# Tuning an antibody against a DUF3347 domain-containing protein

The target was a DUF3347 domain-containing protein from Bacteroidota.

Target sequence: MKNCMKSIVVIFVFLVGLQHVNAQETVLKEVLLTTLNSVNELDLSNLKTEDLMEYNTGLTDRIYEILESDKVEKEKVEAMKILSNDTERDLTDLLGKKMHKKYVKLMEDQLKPLIKKDKTLKHLF

Starting antibody Fv, numbered sequentially along each chain: VH: QVQLQQPGAELVQPGTSVRLSCKASGYFFTNIEIHWVKQRPGQGLEWIGEISMKTGETNYNEKFKTKATLTVDKSSSTAYMQLSSLTSEDSAVYYCTRLLKRTRVYSYWGQGTLVTVSA VL: DIQMTQSPASLSASVGETVTITCRASGNIGNWLAWYQQKQGKSPQLLVYNANGLADGVPSRFSGSESGTQYSLKINSLQPEDFGSYYCQHSSSYSFTFGSGTKLELK

The two are predicted to dock like this:
Amino acid sequence: MKNCMKSIVVIFVFLVGLQHVNAQETVLKEVLLTTLNSVNELDLSNLKTEDLMEYNTGLTDRIYEILESDKVEKEKVEAMKILSNDTERDLTDLLGKKMHKKYVKLMEDQLKPLIKKDKTLKHLF
Amino acid sequence: QVQLQQPGAELVQPGTSVRLSCKASGYFFTNIEIHWVKQRPGQGLEWIGEISMKTGETNYNEKFKTKATLTVDKSSSTAYMQLSSLTSEDSAVYYCTRLLKRTRVYSYWGQGTLVTVSA
Amino acid sequence: DIQMTQSPASLSASVGETVTITCRASGNIGNWLAWYQQKQGKSPQLLVYNANGLADGVPSRFSGSESGTQYSLKINSLQPEDFGSYYCQHSSSYSFTFGSGTKLELK
Repeated sequence: MKNCMKSIVVIFVFLVGLQHVNAQETVLKEVLLTTLNSVNELDLSNLKTEDLMEYNTGLTDRIYEILESDKVEKEKVEAMKILSNDTERDLTDLLGKKMHKKYVKLMEDQLKPLIKKDKTLKHLF
Repeated sequence: QVQLQQPGAELVQPGTSVRLSCKASGYFFTNIEIHWVKQRPGQGLEWIGEISMKTGETNYNEKFKTKATLTVDKSSSTAYMQLSSLTSEDSAVYYCTRLLKRTRVYSYWGQGTLVTVSA
Repeated sequence: DIQMTQSPASLSASVGETVTITCRASGNIGNWLAWYQQKQGKSPQLLVYNANGLADGVPSRFSGSESGTQYSLKINSLQPEDFGSYYCQHSSSYSFTFGSGTKLELK
């Protein structure tokens, strides 16, 4: 599973980069969503996992709106920090304080390859 | 905490229309599906229909196709149900609820709006 | 056109008893069946999803099961807070049909 995910990321990022004449590699929306939903080690209930996955669909939409905007990098970082505040509140409500901390720690590790491709994502968590 | 906020009560006249609101707050985004359920006093639950907050696409119970009209306002995260040509049969509590799509269950419910169609 | 037959319509029981409520589907709905509890004057609350999965926070004295087209909700060792109404619901084929309900009353 993880090796297939890395292969898909490389292929999709390469194709998007060729189409848009963008100097930084663009994170594919589907790869970001899959990463945010990679929560098997968190021992969430089935209903809580589904709730998180639906939240992450909306979150991914908002992230992509920022990443694909015409804004300069500084403005994208500022927008991502604002989104991060919303996400902290929302995921604390959804997961509870303890599980939210575990999720953030997991995502800091899981998002590293994507952050190398687009450093704006560093500011989400 | 996910909340679906509904007004507590509406008193309306026969033959008129009423529009009921269901405002989503908390960690909701626009990618949710809202369902509506009717419950007459002392009676069971009856599914009315559903609407996508994202697309506005609807699906109705055939029984309610001419009685109910579902709409959304994405900017306010609010779903609406309009009930037309009100009669005493429409006096009921109306719930909005959020569908969890993968399990197809209602884990989040509004408090319900009691509609009373006056005699 | 799948119909749900819920039984019994009402049931009297004492604290500490074990009760079973059933729904029978007229055709295949797989595990697309949920159970809801509704206390007087409150919104329904999810108890069971996918026929036998317990929702978050639901005590383990509740259990759901399926056998063919029959679905059961069992409540072991009834507590005072368990009295109220219970509904099954199938969600097969773009239809969200509730059973007629079971009122569980203190004997």

All structures and binding outcomes here are computer predictions rather than measurements.

## Heavy-chain N31E

The first candidate, heavy-chain N31E, was predicted to weaken binding relative to the starting design, which remained the template. In CDR-H1, N31 had only grazed the target's T57, G58 and D61. With glutamate there, the complex could not be modelled with confidence. Repulsion from the target's acidic D61 is a plausible cause.

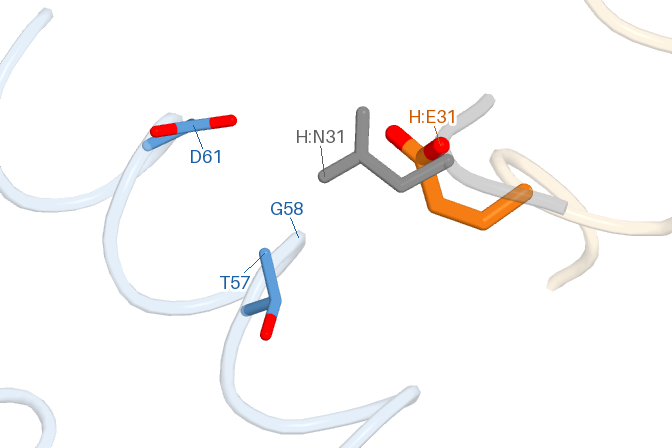
Heavy-chain N31E beside target T57, G58 and D61, with the old side chain in gray, the new one in orange and target residues in blue. Throughout, dashed lines are the polar contacts of just the one model drawn; only those that persist from model to model count as bonds in the text.

## Heavy-chain K54R

Heavy-chain K54R, in CDR-H2, was predicted to weaken binding and was dropped. The lysine had brushed the target's D61, whereas arginine found no consistent partner. Elsewhere, light-chain Y49 stopped resting against target N46. The charge was unchanged, so the bulkier tip of arginine may have fitted less well.

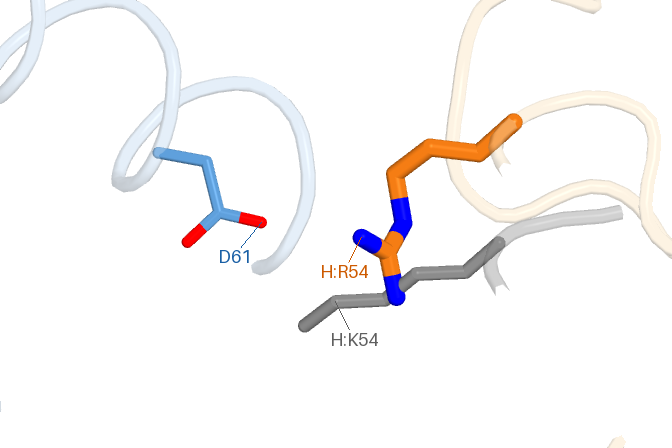
Heavy-chain K54R near target D61.

## Light-chain A55V

Predicted binding weakened with light-chain A55V, in CDR-L2. Valine turned a glancing contact with the target's L47 into real packing, but light-chain Y49 lost its hydrogen bond to target N46, and heavy-chain Y27 lost packing against target D51 and D93. The extra bulk may have nudged the antibody out of position, and the template kept alanine.

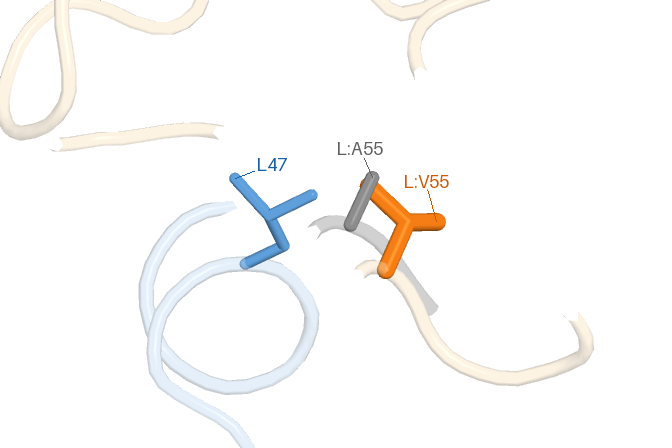
Light-chain A55V next to target L47.

## Heavy-chain L100N

The mutation L100N, in the heavy chain's CDR-H3, was predicted to weaken binding sharply. Leucine had lain against the target's E50, and the asparagine candidate had no reliable bound structure. The residues are similar in size, which suggests that leucine's nonpolar surface mattered even beside a charged partner.

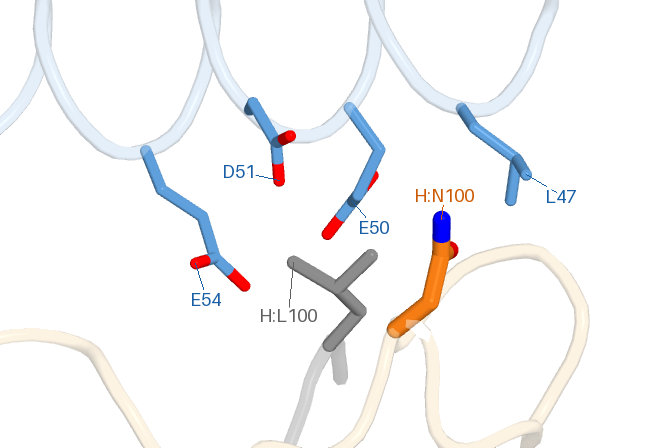
Heavy-chain L100N among target L47, E50, D51 and E54.

## Heavy-chain L100D

Heavy-chain L100D was predicted to weaken binding severely, so leucine stayed. Again, no dependable model of the complex emerged. Aspartate presumably gave up the nonpolar contact with the target's E50 while adding a negative charge beside it.

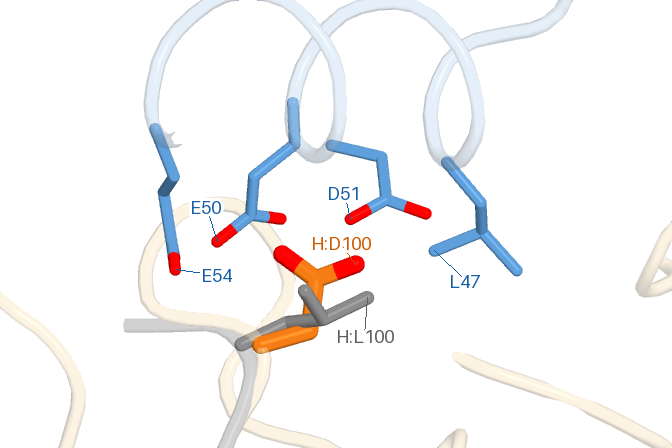
Heavy-chain L100D, laid onto the template's pose, with target L47, E50, D51 and E54.

## Heavy-chain T103H

With heavy-chain T103H, predicted binding was essentially unchanged, and the template stood. This CDR-H3 threonine had touched the target's L47 and hydrogen-bonded to its E50 through both side chain and backbone. Histidine preserved those interactions and added packing against target N46 and E50, while heavy-chain L100 reached target L47.

However, heavy-chain Y27 let go of target D51, and heavy-chain F29 left target G58. The gains and losses appear to have cancelled out.

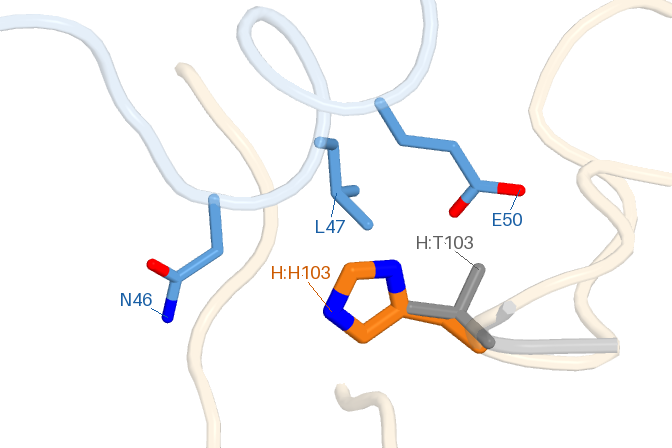
Heavy-chain T103H with target N46, L47 and E50.

## Heavy-chain F29K

Heavy-chain F29K, in CDR-H1, was predicted to strengthen binding and became the new template. Phenylalanine had sat against the target's Y55, G58 and R62, yet lysine made no lasting contact with the target. Nearby, heavy-chain N31 gained a hydrogen bond to the backbone of target E54.

Lysine's own contacts cannot explain the result. Removing the ring may have let the loop settle differently, and a positive charge could suit this acidic surface even from a distance.

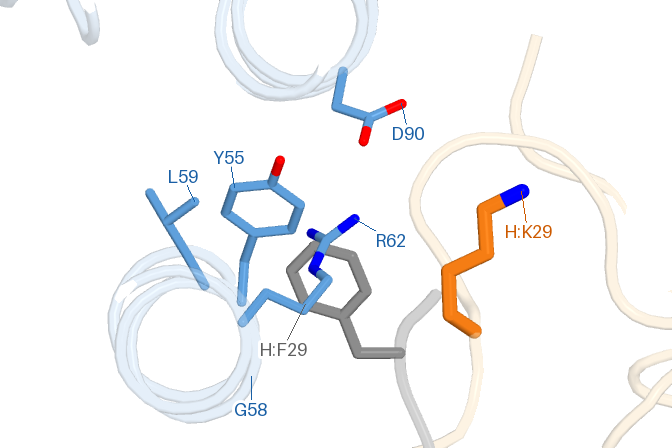
Heavy-chain F29K near target Y55, G58, L59, R62 and D90.

## Heavy-chain K29Y

Putting a ring back with heavy-chain K29Y was predicted to weaken binding, and lysine was retained. Unlike lysine, tyrosine engaged the target directly, hydrogen-bonding to its D51 and leaning on its E54 and Y55. But a salt bridge that the template made between heavy-chain K54 and target D61 disappeared. Both aromatic residues touched more of the target than lysine and fared worse, so direct contact was a poor guide here.

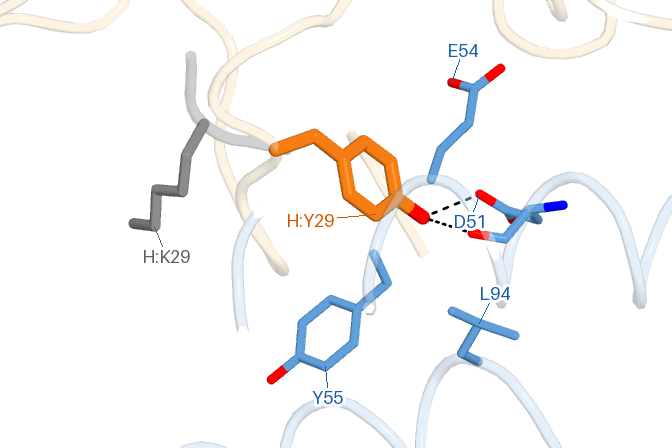
Heavy-chain K29Y, with the old binder laid onto the new pose, beside target D51, E54, Y55 and L94.

## Heavy-chain L100D with K29 in place

On the template carrying heavy-chain K29, heavy-chain L100D was again predicted to weaken binding greatly and was discarded. Leucine had still been resting on the target's E50, and aspartate left the binding mode uncertain. The added positive charge in CDR-H1 evidently did not compensate.

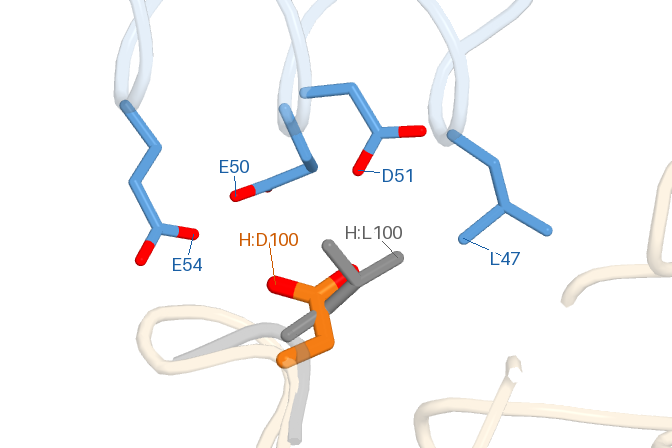
Heavy-chain L100D surrounded by target L47, E50, D51 and E54.

## Heavy-chain Y27R

The candidate with heavy-chain Y27R was predicted to strengthen binding, and it took over as the template. This CDR-H1 tyrosine had hydrogen-bonded to the target's D51 and lain across its D51, Y55, D90, D93 and L94. Arginine kept the packing against Y55, D90 and L94, formed salt bridges with D51 and D93, and added a backbone hydrogen bond with D90.

Around target D51, heavy-chain L100 gained contact while heavy-chain Y108 lost its hydrogen bond and packing. Arginine probably suited the site because its long stem could cover much the same surface as the ring while its charged tip paired with the aspartates.

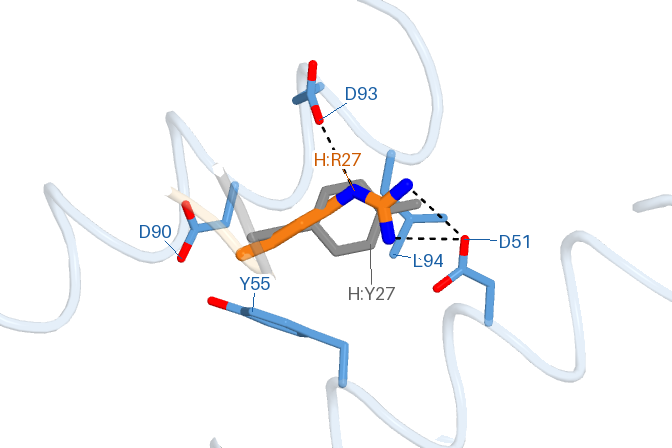
Heavy-chain Y27R with target D51, Y55, D90, D93 and L94.

## Light-chain D56N

Light-chain D56N, in CDR-L2, was predicted to weaken binding and was not kept. Aspartate and asparagine each hydrogen-bonded to the target's S45, so the contacts do not account for the difference. The negative charge may have strengthened that bond or attracted the target's nearby K48.

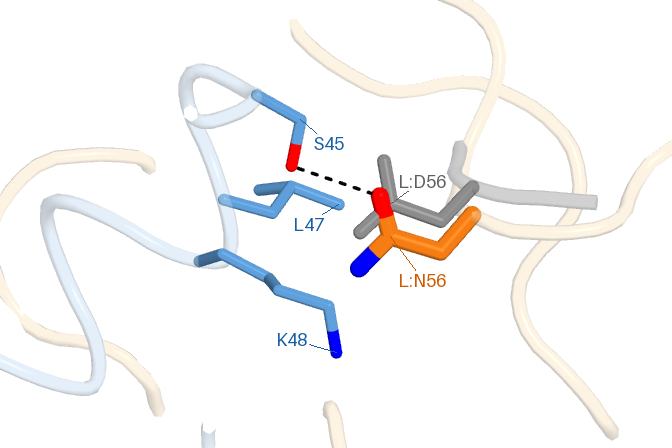
Light-chain D56N near target S45, L47 and K48.

## Heavy-chain T103R

Binding was predicted to weaken with heavy-chain T103R, leaving threonine in the template. Arginine still lay against the target's L47 and E50, but exchanged threonine's hydrogen bonds to E50 for a salt bridge. Heavy-chain R102 also formed a salt bridge with E50, and heavy-chain L100 gained contact with target L47 and E54.

Meanwhile, the backbone hydrogen bonds from heavy-chain K101 and R102 to target E50 vanished. Histidine had left this network intact at no overall cost, which suggests that the backbone's grip on E50 was worth more than the new charge pairs.

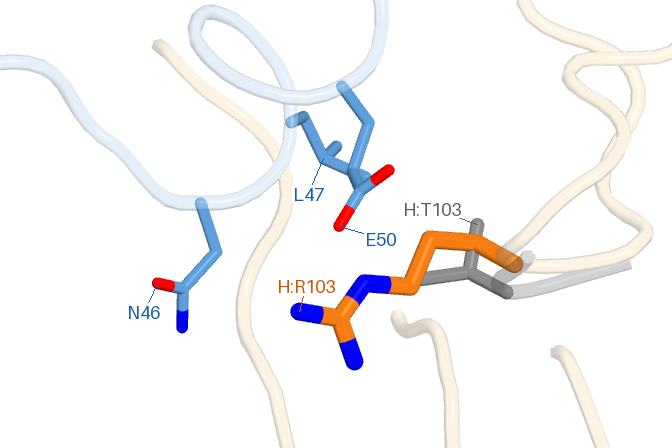
Heavy-chain T103R beside target N46, L47 and E50.

## Heavy-chain L100K

Heavy-chain L100K was predicted to weaken binding substantially and was set aside. Leucine had been nestled against the target's E50 and D51. Lysine stayed against E50 and formed a salt bridge with D51, and heavy-chain F28 picked up contacts with target D51, E54 and Y55.

In exchange, heavy-chain R27 lost its salt bridge to target D51 and its backbone hydrogen bond with target D90, and heavy-chain Q3 lost a hydrogen bond to target D93. Lysine may have competed with R27 for the same aspartate. With neutral polar, negative and positive replacements all faring much worse, position 100 seemed to need a nonpolar side chain.

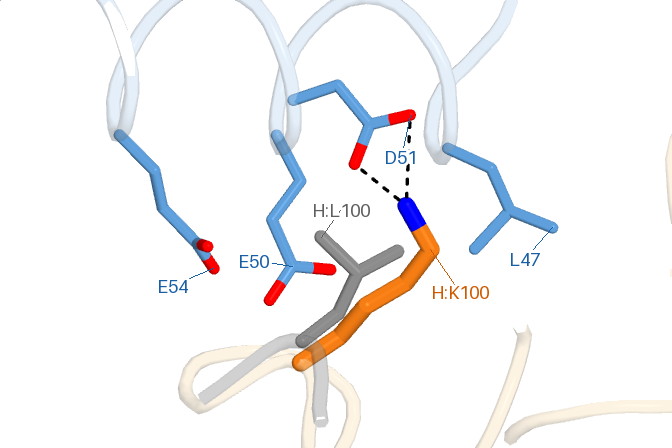
Heavy-chain L100K among target L47, E50, D51 and E54.

## Heavy-chain R27V

Heavy-chain R27V was predicted to weaken binding by a wide margin, so arginine remained. Valine still touched the target's Y55 and D90, but the salt bridges to D51 and D93, the packing against L94 and the backbone hydrogen bond with D90 were gone. Heavy-chain Q3 and N31 also lost their hydrogen bonds to the target, although heavy-chain Y108 returned to target D51. Valine probably lacked the reach and polar tip that tyrosine and arginine both offered.

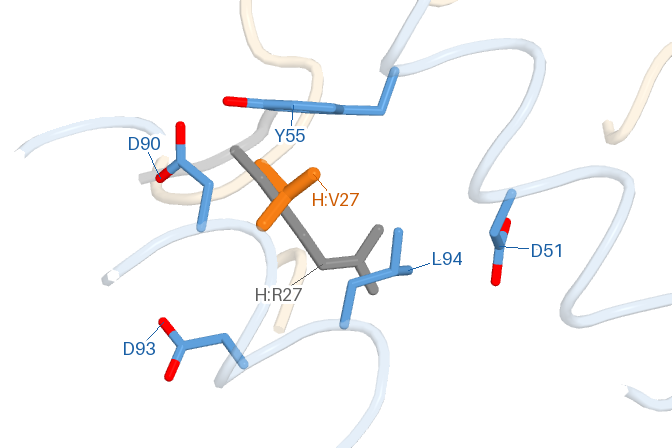
Heavy-chain R27V with target D51, Y55, D90, D93 and L94.

## Light-chain Y49D

The framework mutation Y49D, in the light chain, was predicted to weaken binding drastically and was rejected. Tyrosine had covered the target's N46 and L47, while aspartate reached only L47. A short, charged side chain was probably a poor substitute for a broad ring beside that leucine.

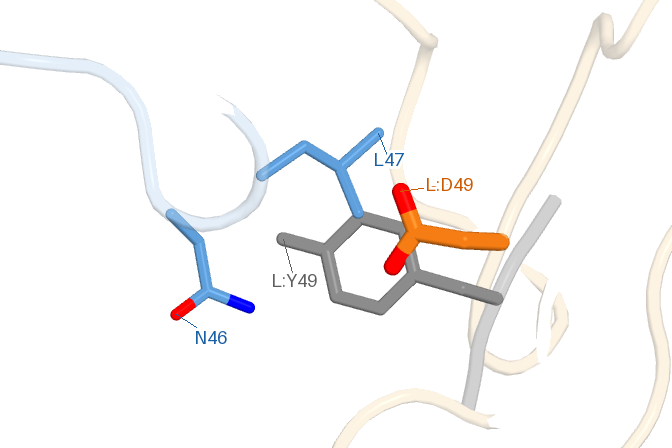
Light-chain Y49D next to target N46 and L47.

## Light-chain Y49F

Predicted binding weakened greatly with light-chain Y49F, and the template kept tyrosine. Phenylalanine, like aspartate, held on to the target's L47 but lost its N46. The ring alone was therefore not enough, pointing to a role for the hydroxyl. That group had hydrogen-bonded to N46 in the starting design, but this template showed no such bond, so the size of the loss is not fully explained.

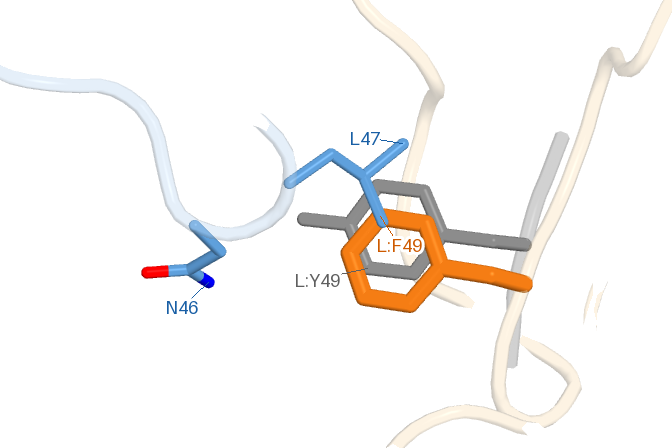
Light-chain Y49F next to target N46 and L47.

## The design with heavy-chain F29K+Y27R

The best design overall carried heavy-chain F29K+Y27R. It was predicted to bind far more strongly than the starting antibody, and its interface was modelled with confidence.

Final sequences: VH: QVQLQQPGAELVQPGTSVRLSCKASGRFKTNIEIHWVKQRPGQGLEWIGEISMKTGETNYNEKFKTKATLTVDKSSSTAYMQLSSLTSEDSAVYYCTRLLKRTRVYSYWGQGTLVTVSA VL: DIQMTQSPASLSASVGETVTITCRASGNIGNWLAWYQQKQGKSPQLLVYNANGLADGVPSRFSGSESGTQYSLKINSLQPEDFGSYYCQHSSSYSFTFGSGTKLELK

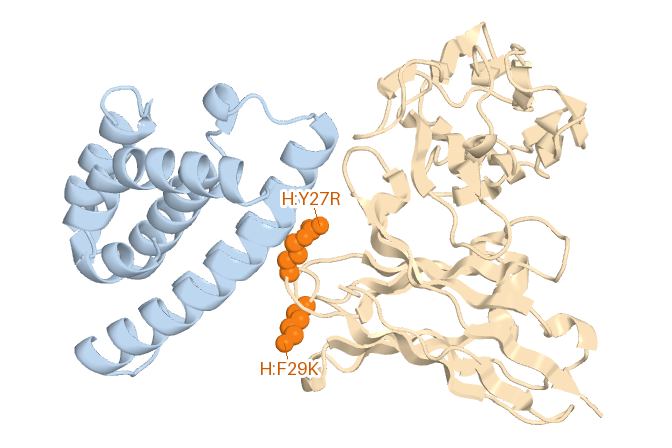
The whole final complex, with the target in pale blue, the antibody in pale orange and the side chains that differ from the start as orange spheres.

## What this target wants from a binder

The predictions favored positive charge at particular places on a largely acidic, helical surface. Heavy-chain position 27 did best with arginine, which bridged target D51 and D93 while lying against Y55, D90 and L94. Heavy-chain R98, never varied, paired with target D51 and E54, and heavy-chain K54, preferred over arginine, paired with target D61. Heavy-chain position 29 favored lysine over an aromatic ring, and neighboring N31 was better left neutral than made acidic.

In CDR-H3, the models favored a nonpolar leucine at heavy-chain position 100 and intact backbone hydrogen bonds from heavy-chain residues 101 to 103 to target E50. Threonine or histidine served at position 103. On the light chain, they favored tyrosine with its hydroxyl at position 49 against target N46 and L47, a small alanine at 55, and aspartate at 56 beside target S45.

The changes to avoid, by these predictions, were polar or charged residues at heavy-chain 100, a short nonpolar residue at heavy-chain 27, and loss of the light-chain 49 tyrosine. New salt bridges or extra packing were no guarantee of a gain when they displaced interactions the antibody already made.